How does a small protein grip a site where aromatic and aliphatic side chains mingle with polar groups and an exposed stretch of strand backbone? It has to cover the greasy surfaces while offering hydrogen-bond partners to the polar atoms it takes out of water. That is the problem posed by this target, an HTH LytTR-type domain-containing protein from Bacteroidota.

Target sequence: MNIENFCTAEHGYLEFRFQRIKIPISQIIMLQADCNYTHVYLKDGKHYLFARTIKFFEYMLKEYNFERIHKTYMINCSHIRNYDSKSQNLILSDNLKATISRRRKCQLRGQISCLN

Starting minibinder, 68 residues: MESDEARIKRLLREYREAPEGSAAQRAIFKKVARKALRLKREGKDPKKYKKYAAALLQMGGLAMEVEQ

Modelled complex:
């Protein structure tokens, strides 16, 4: 894997070195893996495609209250709104949904128990 | 008539030959990303989709806004 860094996460923003893209991290609701790239969903229907796997973002966002809740999903914990135990879905801002894996429920046990 | 494999090879070569951070690199990235998104939406050829999706990883972590 090339180590050249085109993207940084500093001072609350995701910034891209060669692009005029500057994303407030607080507005990111969730990230979703899709093959070898990642969808980033923001408030108000904004949506970016990033040419990195979601694992790259686990490291990049480790200090910003994000959790990897499924092989496919990483969510911003400040955007958790509800939990549906029947579907095993976290309900996020803008009514976005992300499935939480059985293994990863422990990471959020305290936060889930406070919902409702 | 160019196969998908030959097209991807050519686009990646053009990407690597273009200056880092250039408009040419960004244009090639957008072309590949839009093709991948179209193939995913159509859902008819998952192998072709995966080839274009894999090519995106080789483009240095570029991003684009996805249009509705």
């Amino acid at each position: 894997m090339n180590i050249e860094n085109f993207c940084t996460a500093e001072h609350g923003y995701l910034e891209f070195r060669f692009q005029r893209i500057k994303i407030p991290i607080s507005q990111i609701i969730m990230l979703q893996a899709d093959c070898n790239y990642t969808h980033v969903y923001l408030k108000d229907g904004k949506h970016y495609l990033f040419a990195r796997t979601i694992k790259f973002f686990e490291y990049m966002l480790k200090e910003y209250n994000f959790e990897r809740i499924h092989k496919t999903y990483m969510i911003n914990c400040s955007h958790i709104r509800n939990y549906d135990s029947k579907s095993q879905n976290l309900i996020l801002s803008d009514n976005l949904k992300a499935t939480i894996s059985r293994r990863r429920k422990c990471q959020l046990r305290g936060q889930i128990s406070c919902l409702n | 008539m160019e196969s998908d494999e030959a097209r991807i090879k050519r686009l990646l070569r053009e990407y690597r030959e273009a200056p880092e951070g250039s408009a040419a690199q960004r244009a090639i990235f957008k072309k590949v990303a839009r093709k991948a998104l179209r193939l995913k939406r159509e859902g008819k050829d998952p192998k072709k989709y995966k080839k274009y999706a894999a090519a995106l990883l080789q483009m240095g972590g570029l991003a684009m806004e996805v249009e509705q």

Binder residues 62 to 66, a short strand and its flanking loops, form backbone hydrogen bonds with target His47, Leu49 and Ala51. The binder's third helix lies against target Cys35, Asn36 and Tyr37, and its second helix covers target Leu49.

However plausible they look, all structures and binding effects here are computed predictions, not measurements. Each round makes its substitutions in the running best, initially the starting design.

## Round 1: A63V

Does A63V loosen the binder's hold? Yes, the predicted hold is greatly reduced. Binder Ala63, on the strand, rests against target Phe16 and Phe50, and its backbone hydrogen-bonds to target Gln19. With valine, no reliable binding pose emerges, suggesting that the branched side chain is hard to accommodate in this version of the binder.

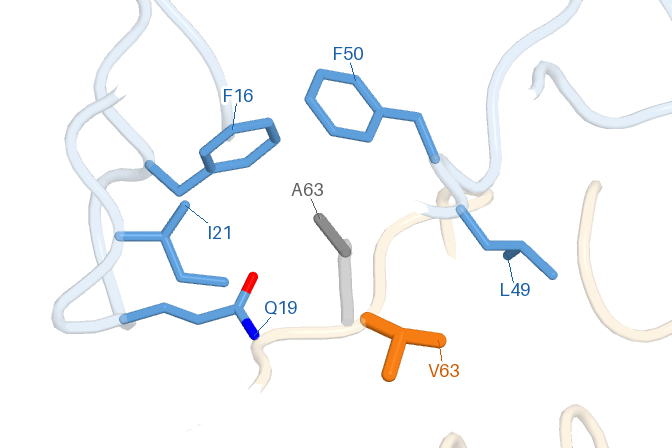
A63V overlaid on the earlier pose near target Phe16, Gln19 and Phe50, with the old side chain gray, the new one orange and target residues blue. Only one of the repeated predictions is pictured each time, with dashes for its possible hydrogen bonds; the description keeps to bonds found in a majority of the models.

## Round 2: E65W

Where does E65W stand against the running best? Far behind in predicted binding. Binder Glu65, also on the strand, lies against target Tyr48. Tryptophan could in principle stack on that ring, but the variant cannot be placed with confidence, perhaps because the indole is too bulky.

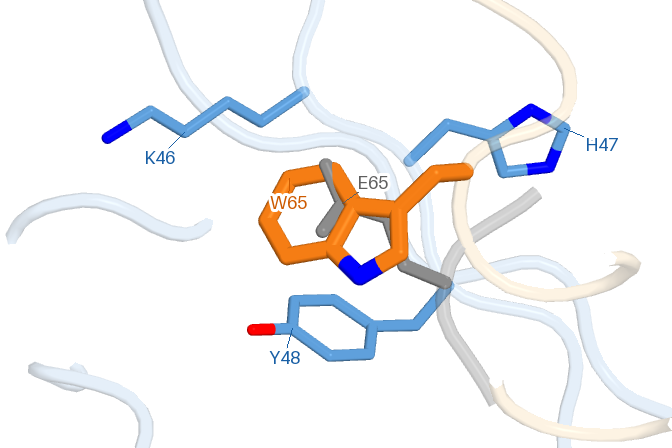
E65W beside target Lys46, His47 and Tyr48.

## Round 3: A63Y

Is A63Y affinity-enhancing, affinity-reducing or neutral? Strongly affinity-reducing, the prediction says. A large ring replaces the binder methyl group facing target Phe16 and Phe50, and no convincing complex forms. Crowding beside the paired strands is a plausible cause.

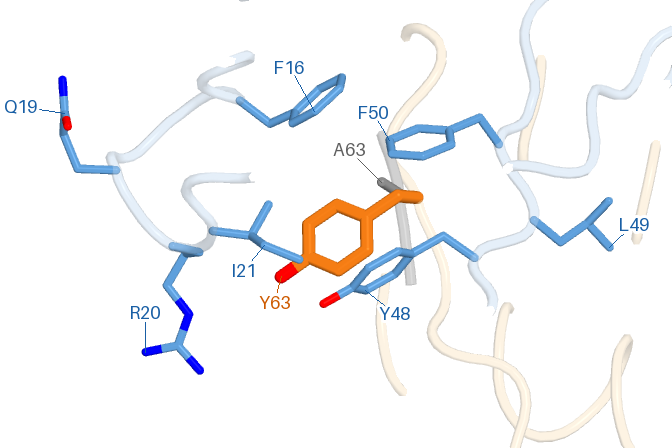
A63Y among target Phe16, Ile21, Tyr48 and Phe50.

## Round 4: Y49F+E65P

Is Y49F+E65P an upgrade? No, it is a large predicted downgrade, with no dependable pose. Phenylalanine lacks the hydroxyl with which binder Tyr49, in the third helix, hydrogen-bonds to target Asp34 and Tyr37. Proline replaces the glutamate next to target Tyr48 and may distort the binder strand. Either could be responsible.

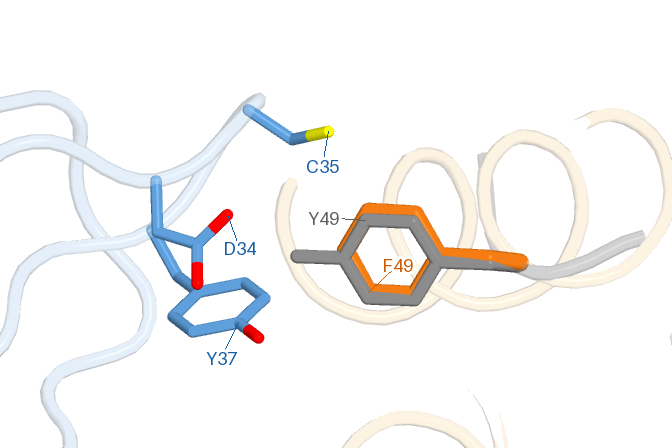
Y49F overlaid on the earlier pose near target Asp34, Cys35 and Tyr37.

## Round 5: L62Q

Does L62Q bring stronger binding? No, computed binding roughly matches the running best, which is still the starting design. Binder Leu62, in the loop before the strand, touches target Phe6 and Gln19. Glutamine gives up the first contact and hydrogen-bonds to the second, while binder Ala63 loses its backbone bond to that same Gln19. Gains and losses appear to cancel.

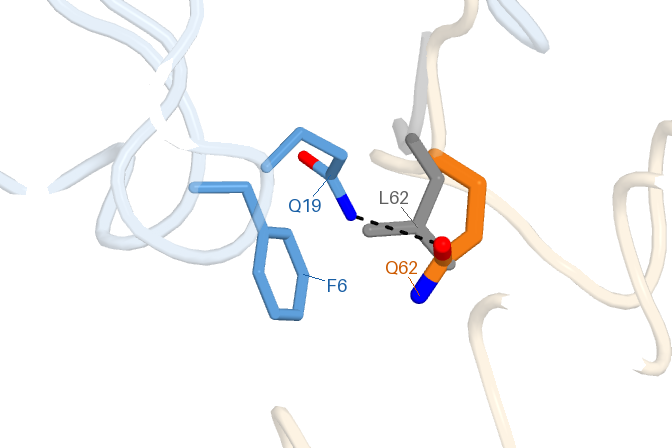
L62Q with target Phe6 and Gln19.

## Round 6: Y49F+A63L

Should Y49F+A63L count as a gain-of-binding variant? No, it is predicted to lose binding heavily. The binder's hydroxyl toward target Asp34 and Tyr37 goes, and its side chain facing target Phe16 and Phe50 grows. The pose becomes uncertain, and the two effects cannot be separated.

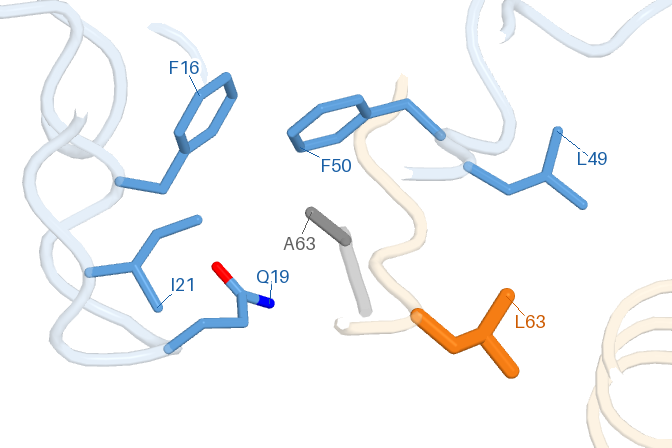
A63L near target Phe16, Ile21 and Phe50.

## Round 7: L57N

Does L57N loosen the binder's hold? No, the predicted hold becomes firmer, and this variant is the new running best. Binder Leu57, in the third helix, only leans on target Asn36. Asparagine keeps that contact and adds a hydrogen bond to its backbone, so an amide seems to suit this polar loop. Binder Leu56 also gains contact with target Leu49.

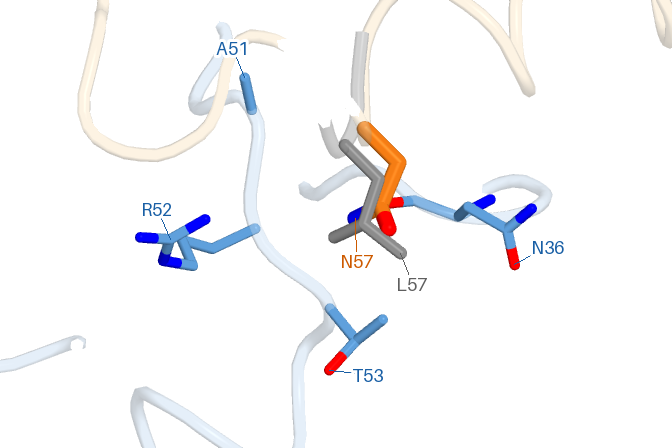
L57N beside target Asn36, Arg52 and Thr53.

## Round 8: G60N

Where does G60N stand against the running best? Far behind, as modelled. Binder loop residue Gly60 only grazes the target. Asparagine reaches target Arg52, and binder Gly61 gains a backbone bond to target Ala51, but the third helix loses packing against target Tyr37 and Leu49. The loop may rearrange at the helix's expense.

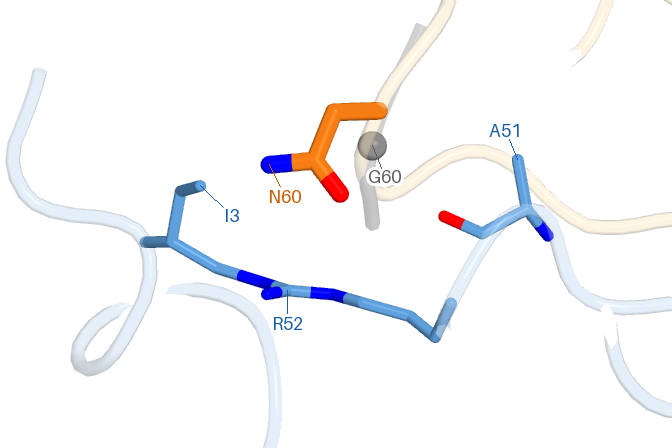
G60N near target Ile3, Ala51 and Arg52.

## Round 9: Y49H+L62H

How should Y49H+L62H be categorised? As affinity-enhancing in the prediction, so both substitutions join L57N in the running best. Binder His49 keeps tyrosine's packing against target Cys35 and Tyr37 and its hydrogen bond to the latter, though the bond to target Asp34 goes. Binder His62 adds target Phe18 to the leucine's contacts, and binder Ala33 now meets target Leu49. Compact polar rings may suit these mixed surfaces, but neither histidine can be credited alone.

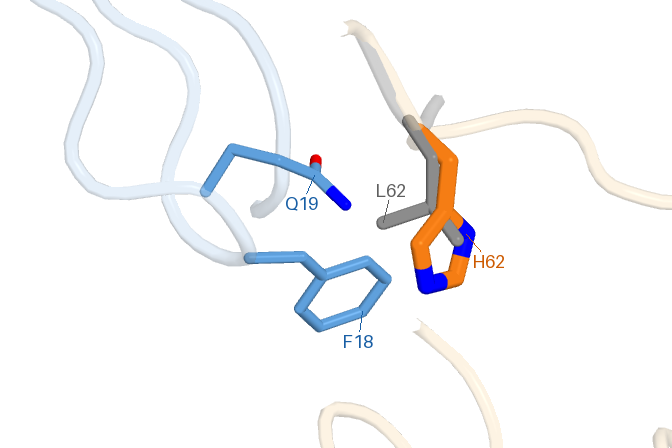
L62H with target Phe18 and Gln19.

## Round 10: L56Q+V66W

Is L56Q+V66W an upgrade? No, it is a steep computed downgrade, without a trustworthy pose. Binder Leu56 covers target Tyr37 and Leu49, while binder Val66, just past the strand, lies along target His47, Tyr48 and Leu49. Added polarity at the first position or bulk at the second could spoil the fit.

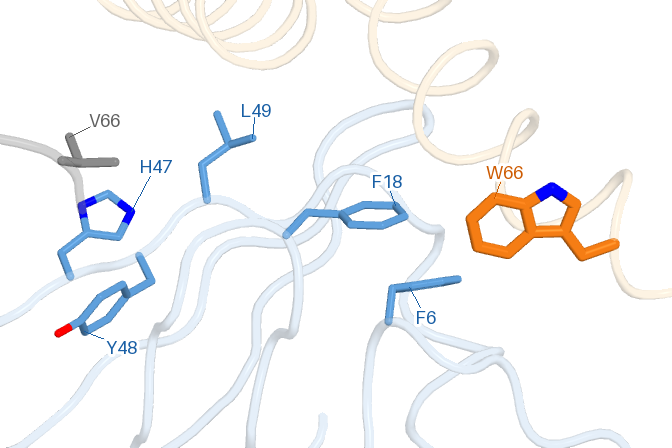
V66W overlaid on the earlier pose near target His47, Tyr48 and Leu49.

## Round 11: L37R

Does L37R bring stronger binding? No, predicted binding weakens sharply. Arginine in the binder's second helix still touches target Leu49, as leucine does. However, binder Phe29 and Leu56 lose that same partner, and binder Ala63 loses target Phe16. A charge probably unsettles this hydrophobic cluster.

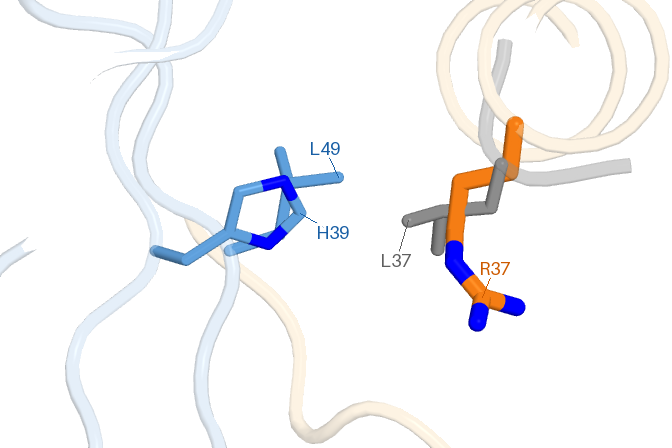
L37R near target His39 and Leu49.

## Round 12: N57D

Is N57D a gain-of-binding variant? No, it is about neutral in the prediction, and binder Asn57 stays. Both side chains sit against target Asn36. New hydrogen bonds, from binder His62 to target Gln19 and binder Gln68 to the backbone of target Gly45, may offset binder Leu56 parting from target Leu49.

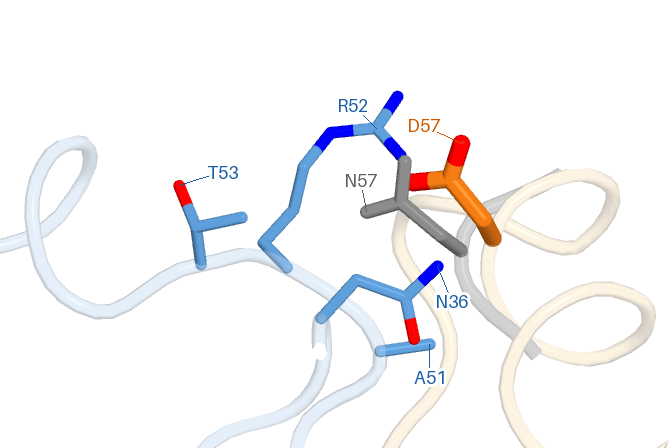
N57D beside target Asn36, Arg52 and Thr53.

## Round 13: A63V

Does A63V, made in the present running best, loosen the hold? No, the modelled hold becomes firmer, and the valine is carried forward. It keeps alanine's contacts and adds packing against target Gln19, Ile21 and Tyr48, apparently filling a largely hydrophobic hollow. Binder His62 also gains a hydrogen bond to target Gln19.

The same substitution fares badly in round 1. The only differences are L57N, Y49H and L62H, which may seat the binder so that valine fits.

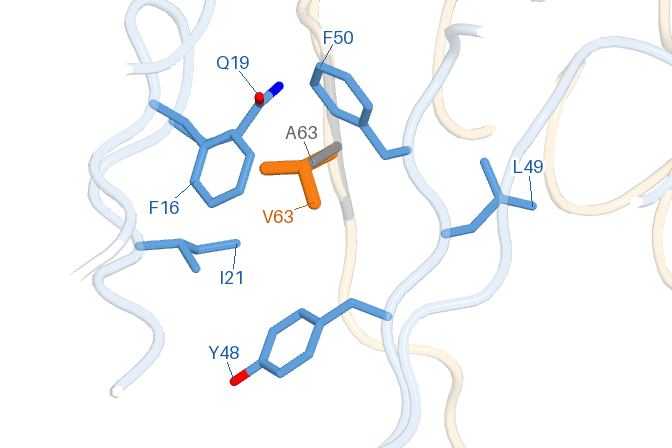
A63V among target Phe16, Gln19, Ile21, Tyr48 and Phe50.

## Round 14: H49V+G60F

Where does H49V+G60F stand against the running best? Far behind in computed binding. Unlike glycine, binder Phe60 spreads over target Met1, Ile3, Phe6 and Arg52, but binder Val49 gives up histidine's contacts with target Cys35 and Tyr37. Packing around target Leu49 thins, and the bond to the backbone of target Asn36 disappears. The new loop contacts seem not to repay these losses.

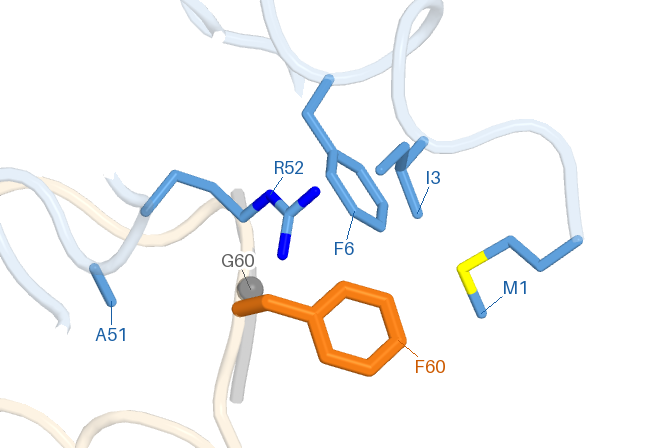
G60F near target Met1, Ile3, Phe6 and Arg52.

## Round 15: A54R

Is A54R affinity-enhancing, affinity-reducing or neutral? It is predicted to be about neutral and is not kept. With either side chain, this position in the binder's third helix scarcely reaches target Asn36, which probably explains the tolerance.

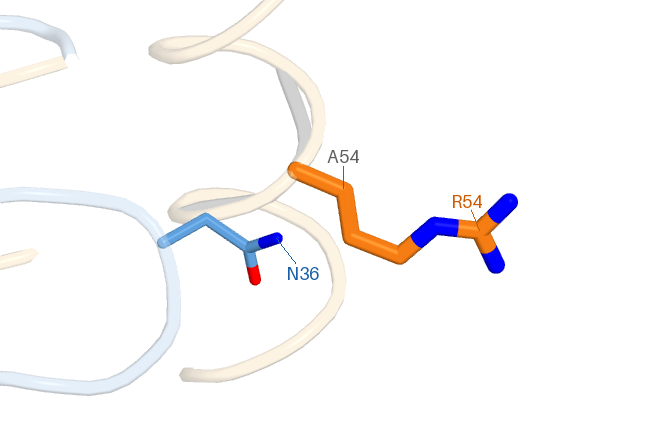
A54R near target Asn36.

## Round 16: A53L+M64W

Is A53L+M64W an upgrade? No, it is a major predicted downgrade that leaves the pose unresolved. Binder Ala53, in the third helix, nestles against target Cys35 and Tyr37, and binder Met64 pairs its backbone with target Leu49. Either enlargement might push the partners apart.

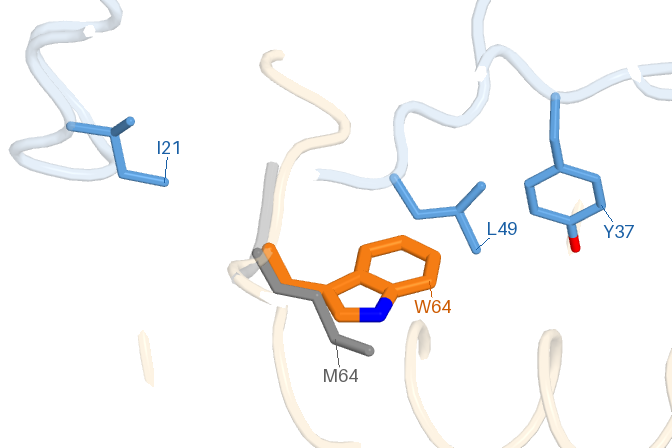
M64W near target Ile21, Tyr37 and Leu49.

## Round 17: N57Q

Does N57Q bring stronger binding? No, expected binding is about level, so binder Asn57 remains. Glutamine trades asparagine's bonds to the target's Asn36 backbone and Arg52 for a different hydrogen bond with Asn36. Binder Leu56 again leaves target Leu49, suggesting that this loss alone costs little.

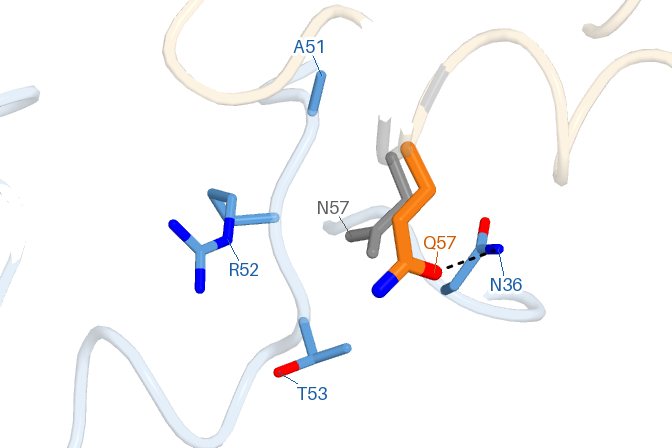
N57Q beside target Asn36, Arg52 and Thr53.

## Round 18: G61M

Should G61M count as a gain-of-binding variant? No, it loses much of its predicted binding. Binder loop residue Gly61 merely skims the target, whereas methionine presses on target Phe18 and Gln19. Binder Glu20 loses its salt bridge to target Arg17, binder Arg26 nears the like-charged target Arg20, and third-helix contacts with target Asn36 and Leu49 suffer. Making room for a side chain seems to shift the binder.

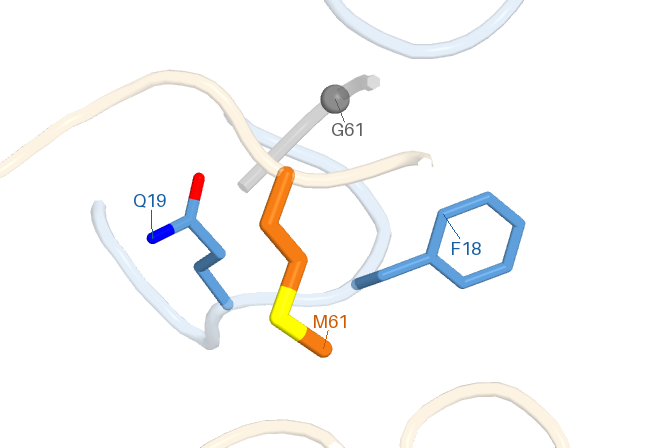
G61M near target Phe18 and Gln19, with the old binder overlaid on the new pose.

## Round 19: A36G+V63F

Does A36G+V63F loosen the binder's hold? Yes, the computed hold is much reduced. Binder Phe63 meets the same residues as valine, and binder position 36 stays at the fringe of target Tyr37. Yet binder His49 loses packing against that tyrosine, and binder Ala33 and Leu56 leave target Leu49. The ring may act as a wedge, or glycine may destabilise the second helix.

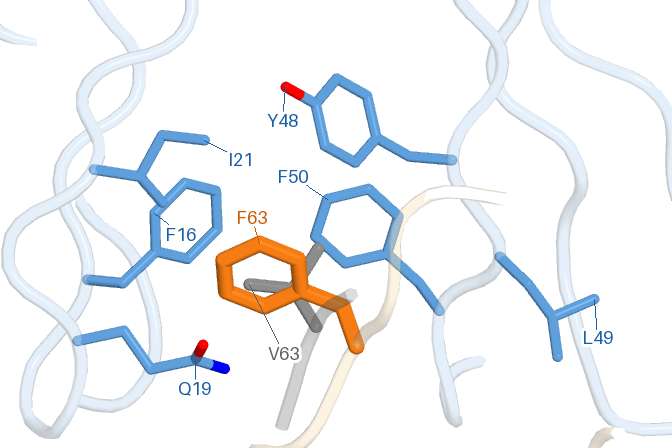
V63F among target Phe16, Ile21, Tyr48 and Phe50.

## What does this target want from a binder?

The overall best is the round 13 design, carrying Y49H+L57N+L62H+A63V. It is predicted to bind far better than the start, with a confidently modelled interface.

Final sequence: MESDEARIKRLLREYREAPEGSAAQRAIFKKVARKALRLKREGKDPKKHKKYAAALNQMGGHVMEVEQ

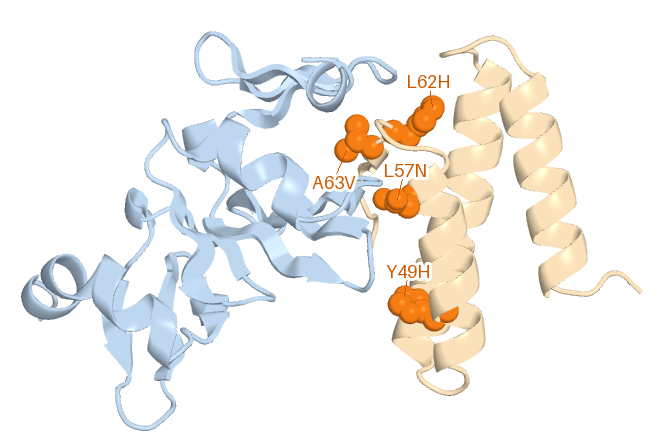
The final complex, with the target pale blue, the binder pale orange and the side chains that differ from the start as orange spheres.

The predictions favor backbone pairing from binder positions 62, 64 and 66 to target Ala51, Leu49 and His47, with hydrophobic binder residues 29, 33, 37 and 56 gathered around target Leu49. On the binder, they favor histidines at 49 and 62, tested as a pair, and a polar residue at 57, where asparagine, aspartate and glutamine fare similarly. Valine is preferred at 63, though it succeeds only in the design that already has those changes.

They disfavor arginine at binder position 37, tryptophan at 65 and the tested replacements of Gly60 and Gly61. Every variant with a residue larger than valine at 63 also fares badly. Paired substitutions give less certain warnings against bulk at 53, 64 and 66, polarity at 56, proline in the strand, and loss of the hydrogen-bonding ring at 49. A new local contact can cost several elsewhere, so each substitution is best judged across the whole interface.